Nanobody design against ribonuclease VapC

The target is ribonuclease VapC from Chromatiaceae, with the sequence: MTLYLVDTSVWIGFFRASPTAAVERLKALLAIGIEIGTCTAVLQEILQGTTDQRRFNQYRSYFETQPIHLPRDPIRSTIAAAQMYFDCRRQGITVRSSNDCLIAQMALEHGLILLHDDEDFRRIGRVVPELREVSR

The starting nanobody, numbered sequentially along its chain, is: QVQLVESGGGLVQPGGRLRLSCAASGFPGEPAEMQWYRQSPGTERELVAAINFIAKVIDYGDSVKGRFTISRDNAKTTVYLEMNSLKPEDTATYYCSADGDGKQYWGRGTQVTVSS

Co-folded model of the target and the binder:
């Protein structure tokens, strides 16, 4: 059973061996066998961010062994993510990527803790208190 | 500071074998990936082999698949390149490299010459 959904910001640091608190948390979770996963939006961002085919293939192969969450109902999930973005904007909170709201929605609808290294998720959490987000 | 030290190069006859070593030091932890590249005069540097410690994937260049094997020492940050069935085309300077925290580091290289 997956307990954490890990955001792009943490995966990138993980693959780079960056010594951040979020990356250390991910390494600790993996070491004790806590199930962690991601979602299709995160997968796309990771793969799009690579600069050569070897790295693309390497990361793709890694994620073939990880849980990847899908929207339970793609239309409903899209609308919910859009509502989340709209609510943030109405409260004066700028979310710099529309994917962040979709990623947060995946954590919400699957009952997962979102592990991130991106202030936008903390900001979303102020608007959506049901979002369980951690950055360490 | 990060240092990569290659060893094991030399002169060998066609069909022979060599083992290259690369010792890494000065990383605050384990690097993300270590690689072997090679370059002959007049050519571009090409990937020979890579071992990714995070994704746990090994990659080889097409021309060395089945003949070369990359491996690591679990106790130290050292990687090896076992080179079998060597051909004159394998003659090159072999460079060790490593990735960590978004940076790539290079060794000075070791010469491998395959000649009768």
């Amino acid at each position: 059973m997956t307990l954490y959904l890990v955001d792009t910001s943490v995966w990138i640091g993980f693959f780079r061996a960056s010594p951040t608190a979020a990356v250390e948390r991910l390494k600790a979770l993996l070491a004790i066998g806590i199930e962690i996963g991601t979602c299709t939006a995160v997968l796309q961002e990771i793969l799009q961010g690579t600069t050569d085919q070897r790295r693309f293939n390497q990361y793709r192969s890694y994620f073939e062994t990880q849980p990847i969450h899908l929207p339970r109902d793609p239309i409903r999930s899209t609308i919910a993510a859009a509502q989340m973005y709209f609510d943030c904007r109405r409260q004066g909170i700028t979310v710099r990527s529309s994917n962040d709201c979709l990623i947060a929605q995946m954590a919400l609808e699957h009952g997962l803790i979102l592990l991130h290294d991106d202030e936008d998720f903390r900001r979303i959490g102020r608007v959506v208190p049901e979002l369980r987000e951690v950055s360490r | 500071q990060v240092q990569l030290v290659e060893s094991g190069g030399g002169l060998v006859q066609p069909g022979g074998r060599l083992r290259l070593s690369c010792a890494a030091s000065g990383f605050p932890g384990e690097p993300a990936e270590m690689q072997w590249y090679r370059q002959s005069p007049g050519t571009e540097r090409e990937l020979v082999a890579a071992i990714n410690f995070i994704a746990k994937v090994i990659d080889y260049g097409d021309s060395v698949k089945g003949r070369f094997t990359i491996s690591r020492d679990n106790a130290k940050t050292t990687v090896y390149l076992e080179m079998n069935s060597l051909k004159p085309e394998d003659t090159a300077t072999y460079y060790c490299s490593a990735d960590g925290d978004g940076k790539q580091y290079w060794g000075r290289g070791t010469q491998v010459t395959v000649s009768s």

Every structure here, and every gain, loss or tie, is computed rather than measured.

The first step replaces the binder's Asp99 with Leu and Gly102 with Arg, and scores far below the starting design. No reliable pose emerges. Asp99 forms a salt bridge with the target's Arg55, which leucine cannot keep, while Gly102 lies beside the target's Arg16, where another positive charge is probably unwelcome.

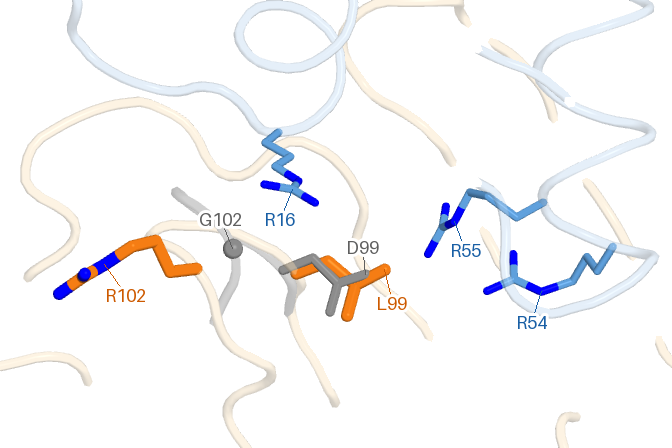
Gly102 to Arg and Asp99 to Leu, overlaid on the earlier pose near target Arg16, Arg54 and Arg55, with old side chains gray, new ones orange and target residues blue. The close-ups each come from a single predicted structure, whose polar contacts are dashed; the discussion ignores those that don't recur across predictions.

Changing Ala32 to Ser and Asp101 to Leu is predicted to weaken binding greatly, again leaving the pose uncertain. Ala32 rests against the target's Arg16, and Asp101 hydrogen-bonds to the target's Ser18 and, backbone to backbone, to Arg16. The pair may mismatch polarity at both sites.

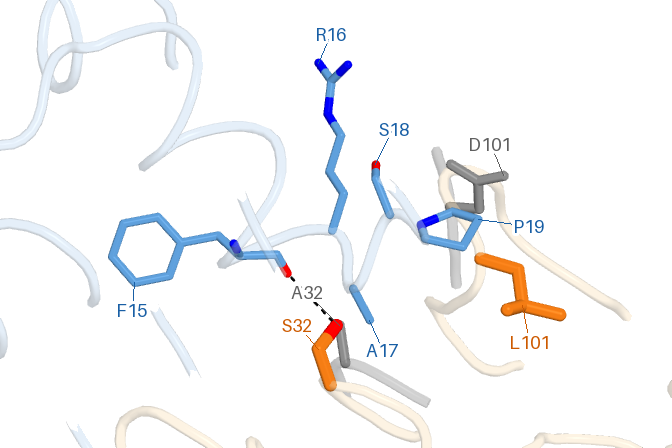
Asp101 to Leu and Ala32 to Ser beside the target stretch from Phe15 to Pro19.

Pro28 to Thr in CDR1, with Lys103 to Gly in CDR3, outperforms the start in silico. Neither original residue holds a steady contact, and Gly103 only grazes the target's Arg16. Nearby, Asp101 gives up its hydrogen bond to the target's Ser18, but new backbone bonds join Asp101 to target Ala17 and Gly102 to target Arg16. A more flexible, less positive CDR3 may settle better here. This variant becomes the current lead.

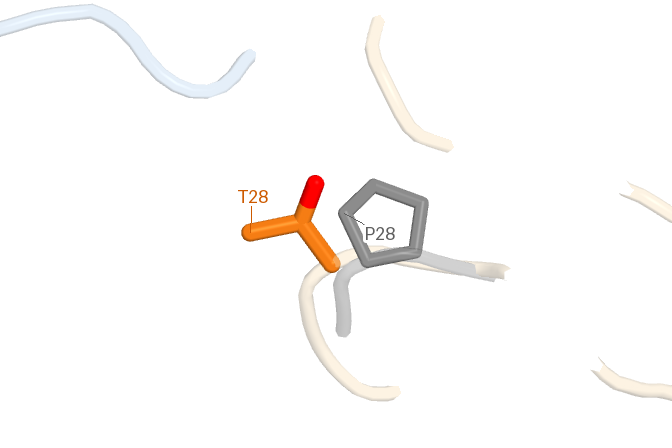
Pro28 to Thr, with no target residue near enough to draw.

Next, Gln35 to Arg with Gly103 to Ala scores far below the current lead and yields no dependable pose. Gln35 sits at the edge of the target's Arg54 and Arg55, so repulsion is plausible, though the alanine could also restrict CDR3.

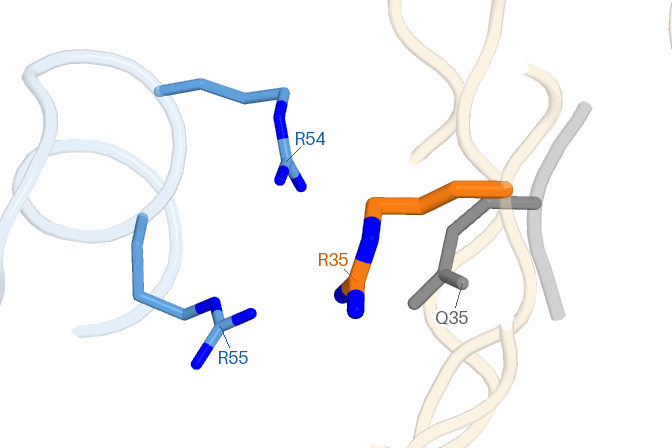
Gln35 to Arg beside target Arg54 and Arg55.

Gln35 to Glu, paired with Val57 to Leu, is predicted to impair binding severely. Glu35 forms salt bridges with the target's Arg54 and Arg55, and Leu57 lies against the target's Gln58 as valine does. These contacts do not explain the loss, and they show that extra salt bridges need not make a better design.

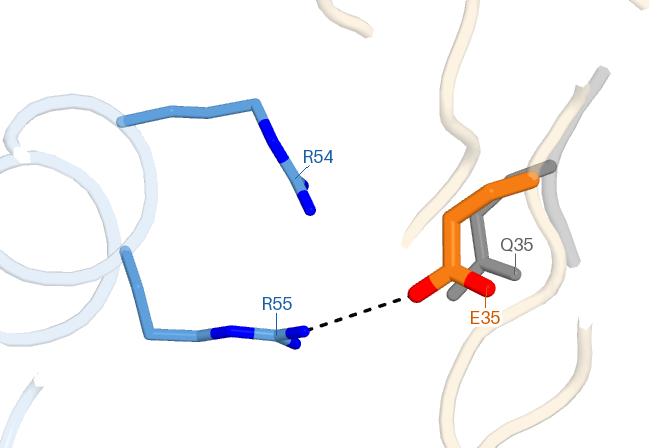
Gln35 to Glu beside target Arg54 and Arg55.

Combining Gln35 to Arg with Gly100 to Met underperforms by a wide margin in silico. Gly100 skims the target's Arg16 and Ala17, but the variant has no trustworthy placement. Both Arg35 variants share this result, consistent with charge repulsion, although neither isolates it.

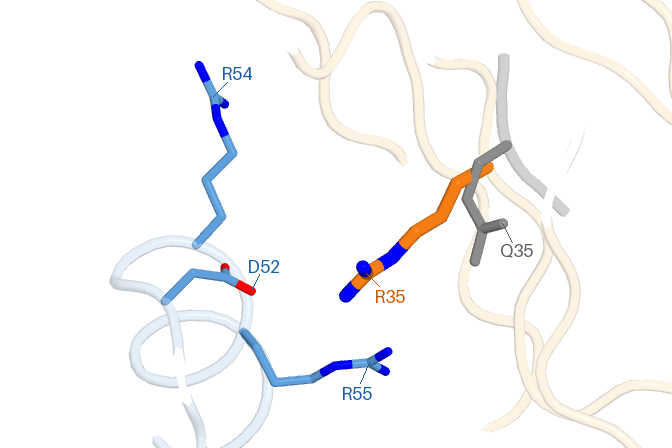
Gln35 to Arg near target Asp52, Arg54 and Arg55.

The following step, Ala55 to Leu with Asp99 to Glu, is predicted to strengthen binding. Where the binder's Ala55 only brushes target Gln58 and Tyr62, leucine packs against both and against Phe15 and Tyr59, apparently filling a largely aromatic patch. The longer Glu99 keeps the salt bridge to target Arg55 and reaches Arg16 too. The binder's Asp59 gains a hydrogen bond to target Gln58, while Asn52 loses its hold on that residue and Ile54 leaves target Phe15. Either replacement could drive the gain, and both enter the current lead.

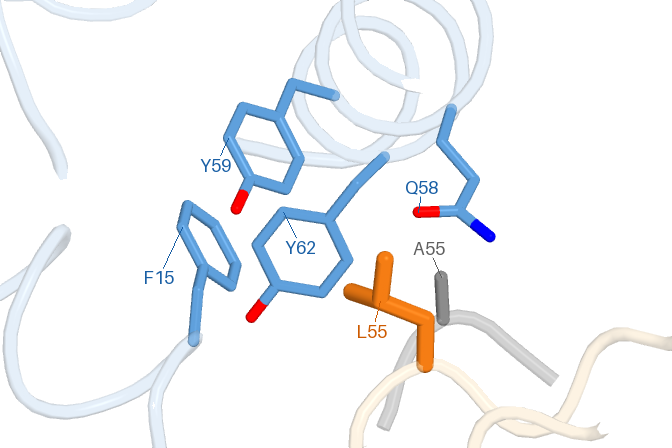
Ala55 to Leu among target Phe15, Gln58, Tyr59 and Tyr62.

With Pro31 changed to Ile and Gly102 to Ser, the design scores above the current lead. Neither new residue makes a lasting contact, so a light touch on target Ala17 and a backbone bond to target Arg16 disappear. The benefit may come from loop rearrangement: Glu30 now forms a salt bridge with target Lys27, and Asp101 packs against and hydrogen-bonds to target Ser18. In exchange, the binder's Thr28 leaves target Pro19, its Asp59 loses the bond to target Gln58, and its Glu99 releases target Arg16. Both replacements are carried forward.

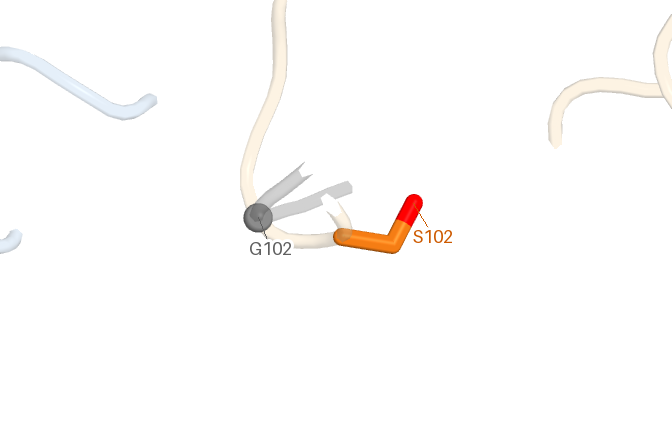
Gly102 to Ser, with the old binder overlaid on the new pose and no target residue near enough to draw.

Glu33 to Asp together with Asp101 to Trp is predicted to weaken binding sharply. Glu33 bridges the target's Arg54 and Arg55 and hydrogen-bonds to its Gln58, whereas the shorter aspartate reaches only Arg55. Trp101 keeps the backbone bond to target Arg16 and the packing against Ser18 and Pro19, but loses the Ser18 hydrogen bond. Reach and polarity both seem to matter.

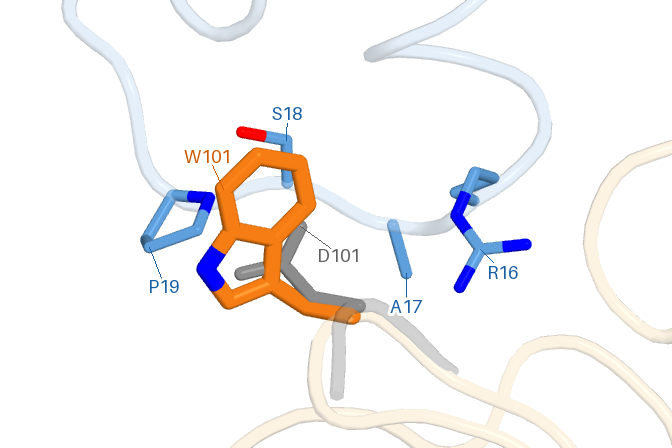
Asp101 to Trp beside target Arg16, Ala17, Ser18 and Pro19.

A variant carrying Glu33 to Gly and Gly100 to Glu scores far below the current lead, with its position on the target unresolved. Glycine removes the side chain that ties target Arg54, Arg55 and Gln58 together, and an acid placed near target Arg16 evidently does not compensate.

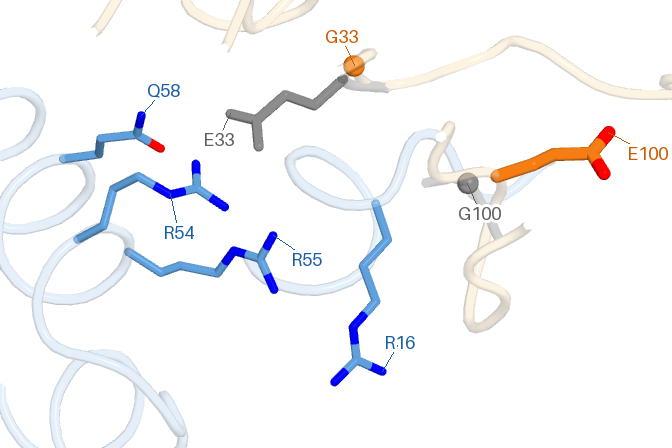
Glu33 to Gly and Gly100 to Glu near target Arg16, Arg54, Arg55 and Gln58.

Ile54 to Val and Asp59 to Glu, both in CDR2, leave predicted binding essentially unchanged. Valine still rests on the target's Phe14. Glutamate retains the packing and salt bridge with target Arg54 and adds a hydrogen bond to target Gln58, from which the binder's Val57 withdraws. These conservative replacements appear tolerated, but the current lead stays.

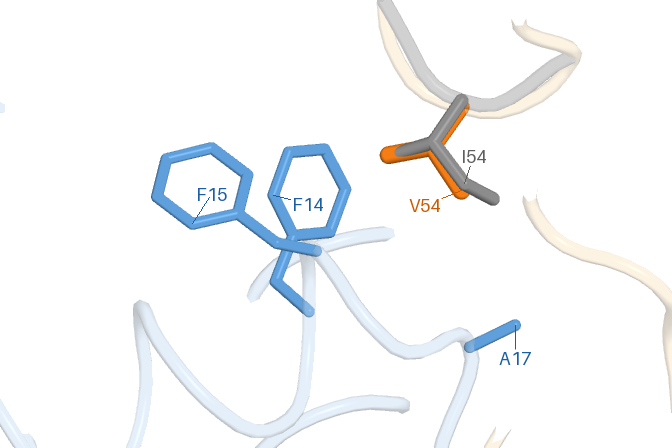
Ile54 to Val beside target Phe14, Phe15 and Ala17.

Replacing Ala32 with Gly and Asn52 with Asp is predicted to impair binding heavily. Glycine loses alanine's packing against target Arg16 and only grazes Phe15 and Ala17. Asn52, which hydrogen-bonds to target Gln58 again in the current lead, gives way to a salt bridge with target Arg55. The binder's Asp59 picks up a bond to Gln58, while its Val57 loses its packing there. The added charge pair seems a poor trade for the close fit.

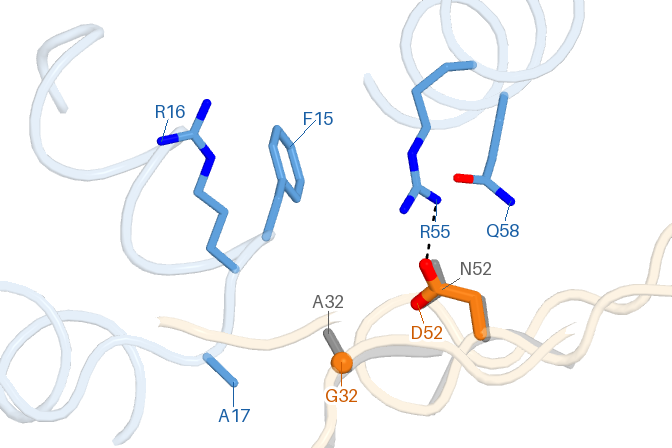
Ala32 to Gly and Asn52 to Asp near target Phe15, Arg16, Ala17, Arg55 and Gln58.

In silico, Ile54 to Phe with Gly100 to Leu greatly underperforms the current lead. The ring extends isoleucine's contact with target Phe14 to Ala17 and Lys27, while Leu100, like glycine, hardly meets target Arg16. The binder's Glu30 ends up near the like-charged target Glu24, and its Asp59 stops packing against target Arg54, suggesting that the added bulk shifts the fit.

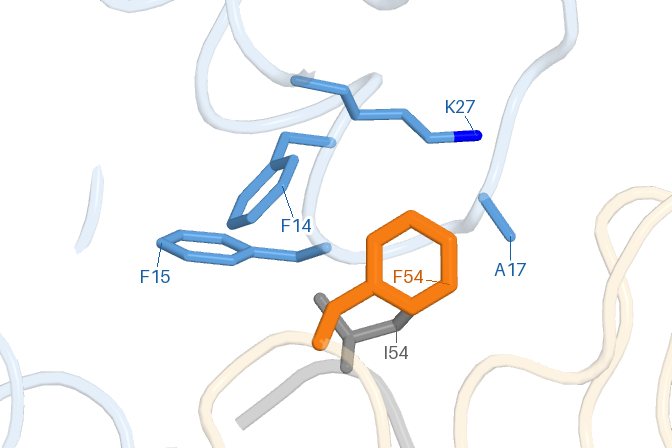
Ile54 to Phe near target Phe14, Phe15, Ala17 and Lys27.

Ile54 to Phe with Gly100 to Arg also scores far below the current lead. The ring makes the same contacts, Arg100 only brushes target Arg16, and Asp101 slips off target Pro19. The phenylalanine may be too large, or the loop may need glycine at position 100; these pairs cannot separate the two.

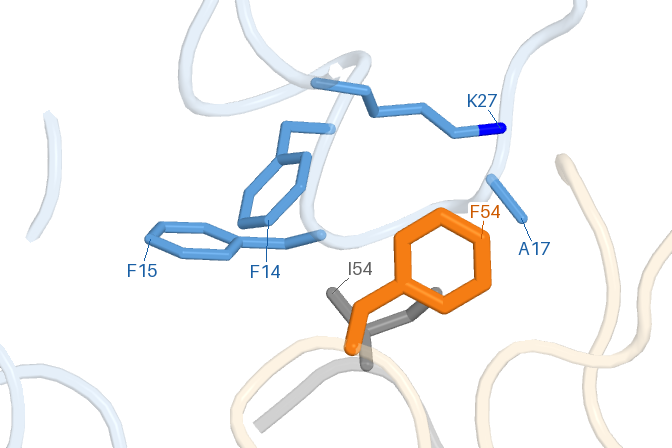
Ile54 to Phe, from the variant with Arg100, near target Phe14, Phe15, Ala17 and Lys27.

For Glu33 to Arg with Val57 to Phe, binding is predicted to weaken greatly, and no convincing pose is found. Arginine reverses the charge facing the target's Arg54 and Arg55, likely turning attraction into repulsion, and phenylalanine may crowd target Gln58 where valine fits.

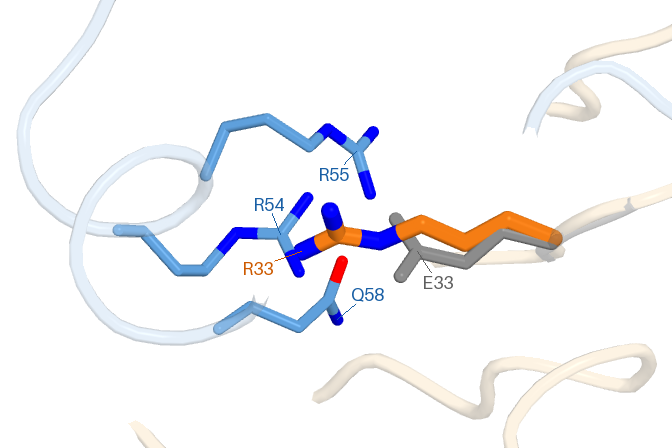
Glu33 to Arg, overlaid on the earlier pose near target Arg54, Arg55 and Gln58.

Ala32 to Trp plus Leu55 to Asn underperforms severely in silico, without a settled pose. Tryptophan probably cannot fit where alanine meets target Arg16, and polar asparagine is a poor substitute for leucine against the target's Phe15, Tyr59 and Tyr62.

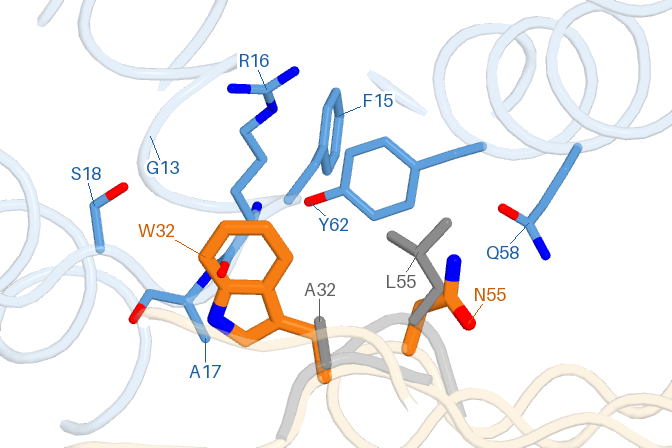
Leu55 to Asn and Ala32 to Trp, overlaid on the earlier pose near target Phe15, Arg16, Gln58 and Tyr62.

Changing Glu30 to Met and Asp59 to Thr scores below the current lead. Methionine swaps the salt bridge to target Lys27 for glancing contact with it and Ala17, and threonine gives up the salt bridge and packing with target Arg54. The two lost charge pairs plausibly account for the decline.

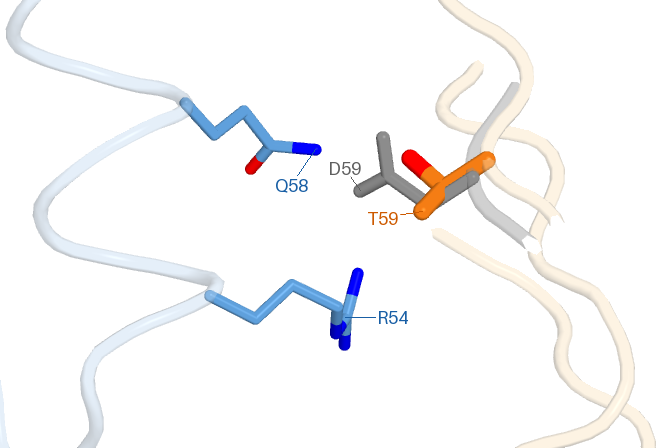
Asp59 to Thr beside target Arg54 and Gln58.

The best design carries Pro28 to Thr, Pro31 to Ile, Ala55 to Leu, Asp99 to Glu, Gly102 to Ser and Lys103 to Gly. It scores far above the start, with a confidently modelled interface, and its sequence is: QVQLVESGGGLVQPGGRLRLSCAASGFTGEIAEMQWYRQSPGTERELVAAINFILKVIDYGDSVKGRFTISRDNAKTTVYLEMNSLKPEDTATYYCSAEGDSGQYWGRGTQVTVSS

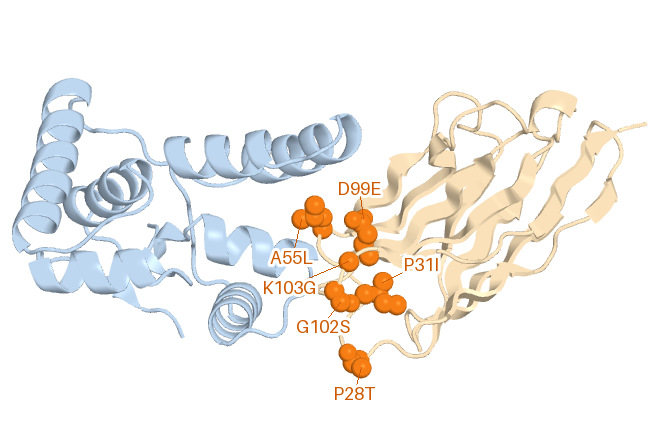
The final complex, with the target pale blue, the binder pale orange and the side chains that differ from the start as orange spheres.

The predictions favor a binder that meets this target's positive residues with well-placed acids: Glu33 spanning target Arg54 and Arg55, Glu99 at target Arg55, Asp or Glu at position 59 against target Arg54, and Glu30 at target Lys27. They also favor moderately sized nonpolar side chains, with Leu55 on the target's aromatic patch, Ile or Val at position 54 on target Phe14, Val57 on target Gln58, Ala32 on target Arg16 and framework Leu47 on target Arg54. Asn52 supplies a hydrogen bond to target Gln58, and Asp101 holds the target's loop from Arg16 to Pro19.

Because every step pairs two replacements, what to avoid is partly inferred. The predictions disfavor arginines near the target's own, large rings at binder positions 32, 54, 57 and 101, and variants that alter Ala32, Glu33 or Gly100. Extra acids at positions 35 and 52 also accompany large predicted losses, so placement seems to count for more than negative charge alone.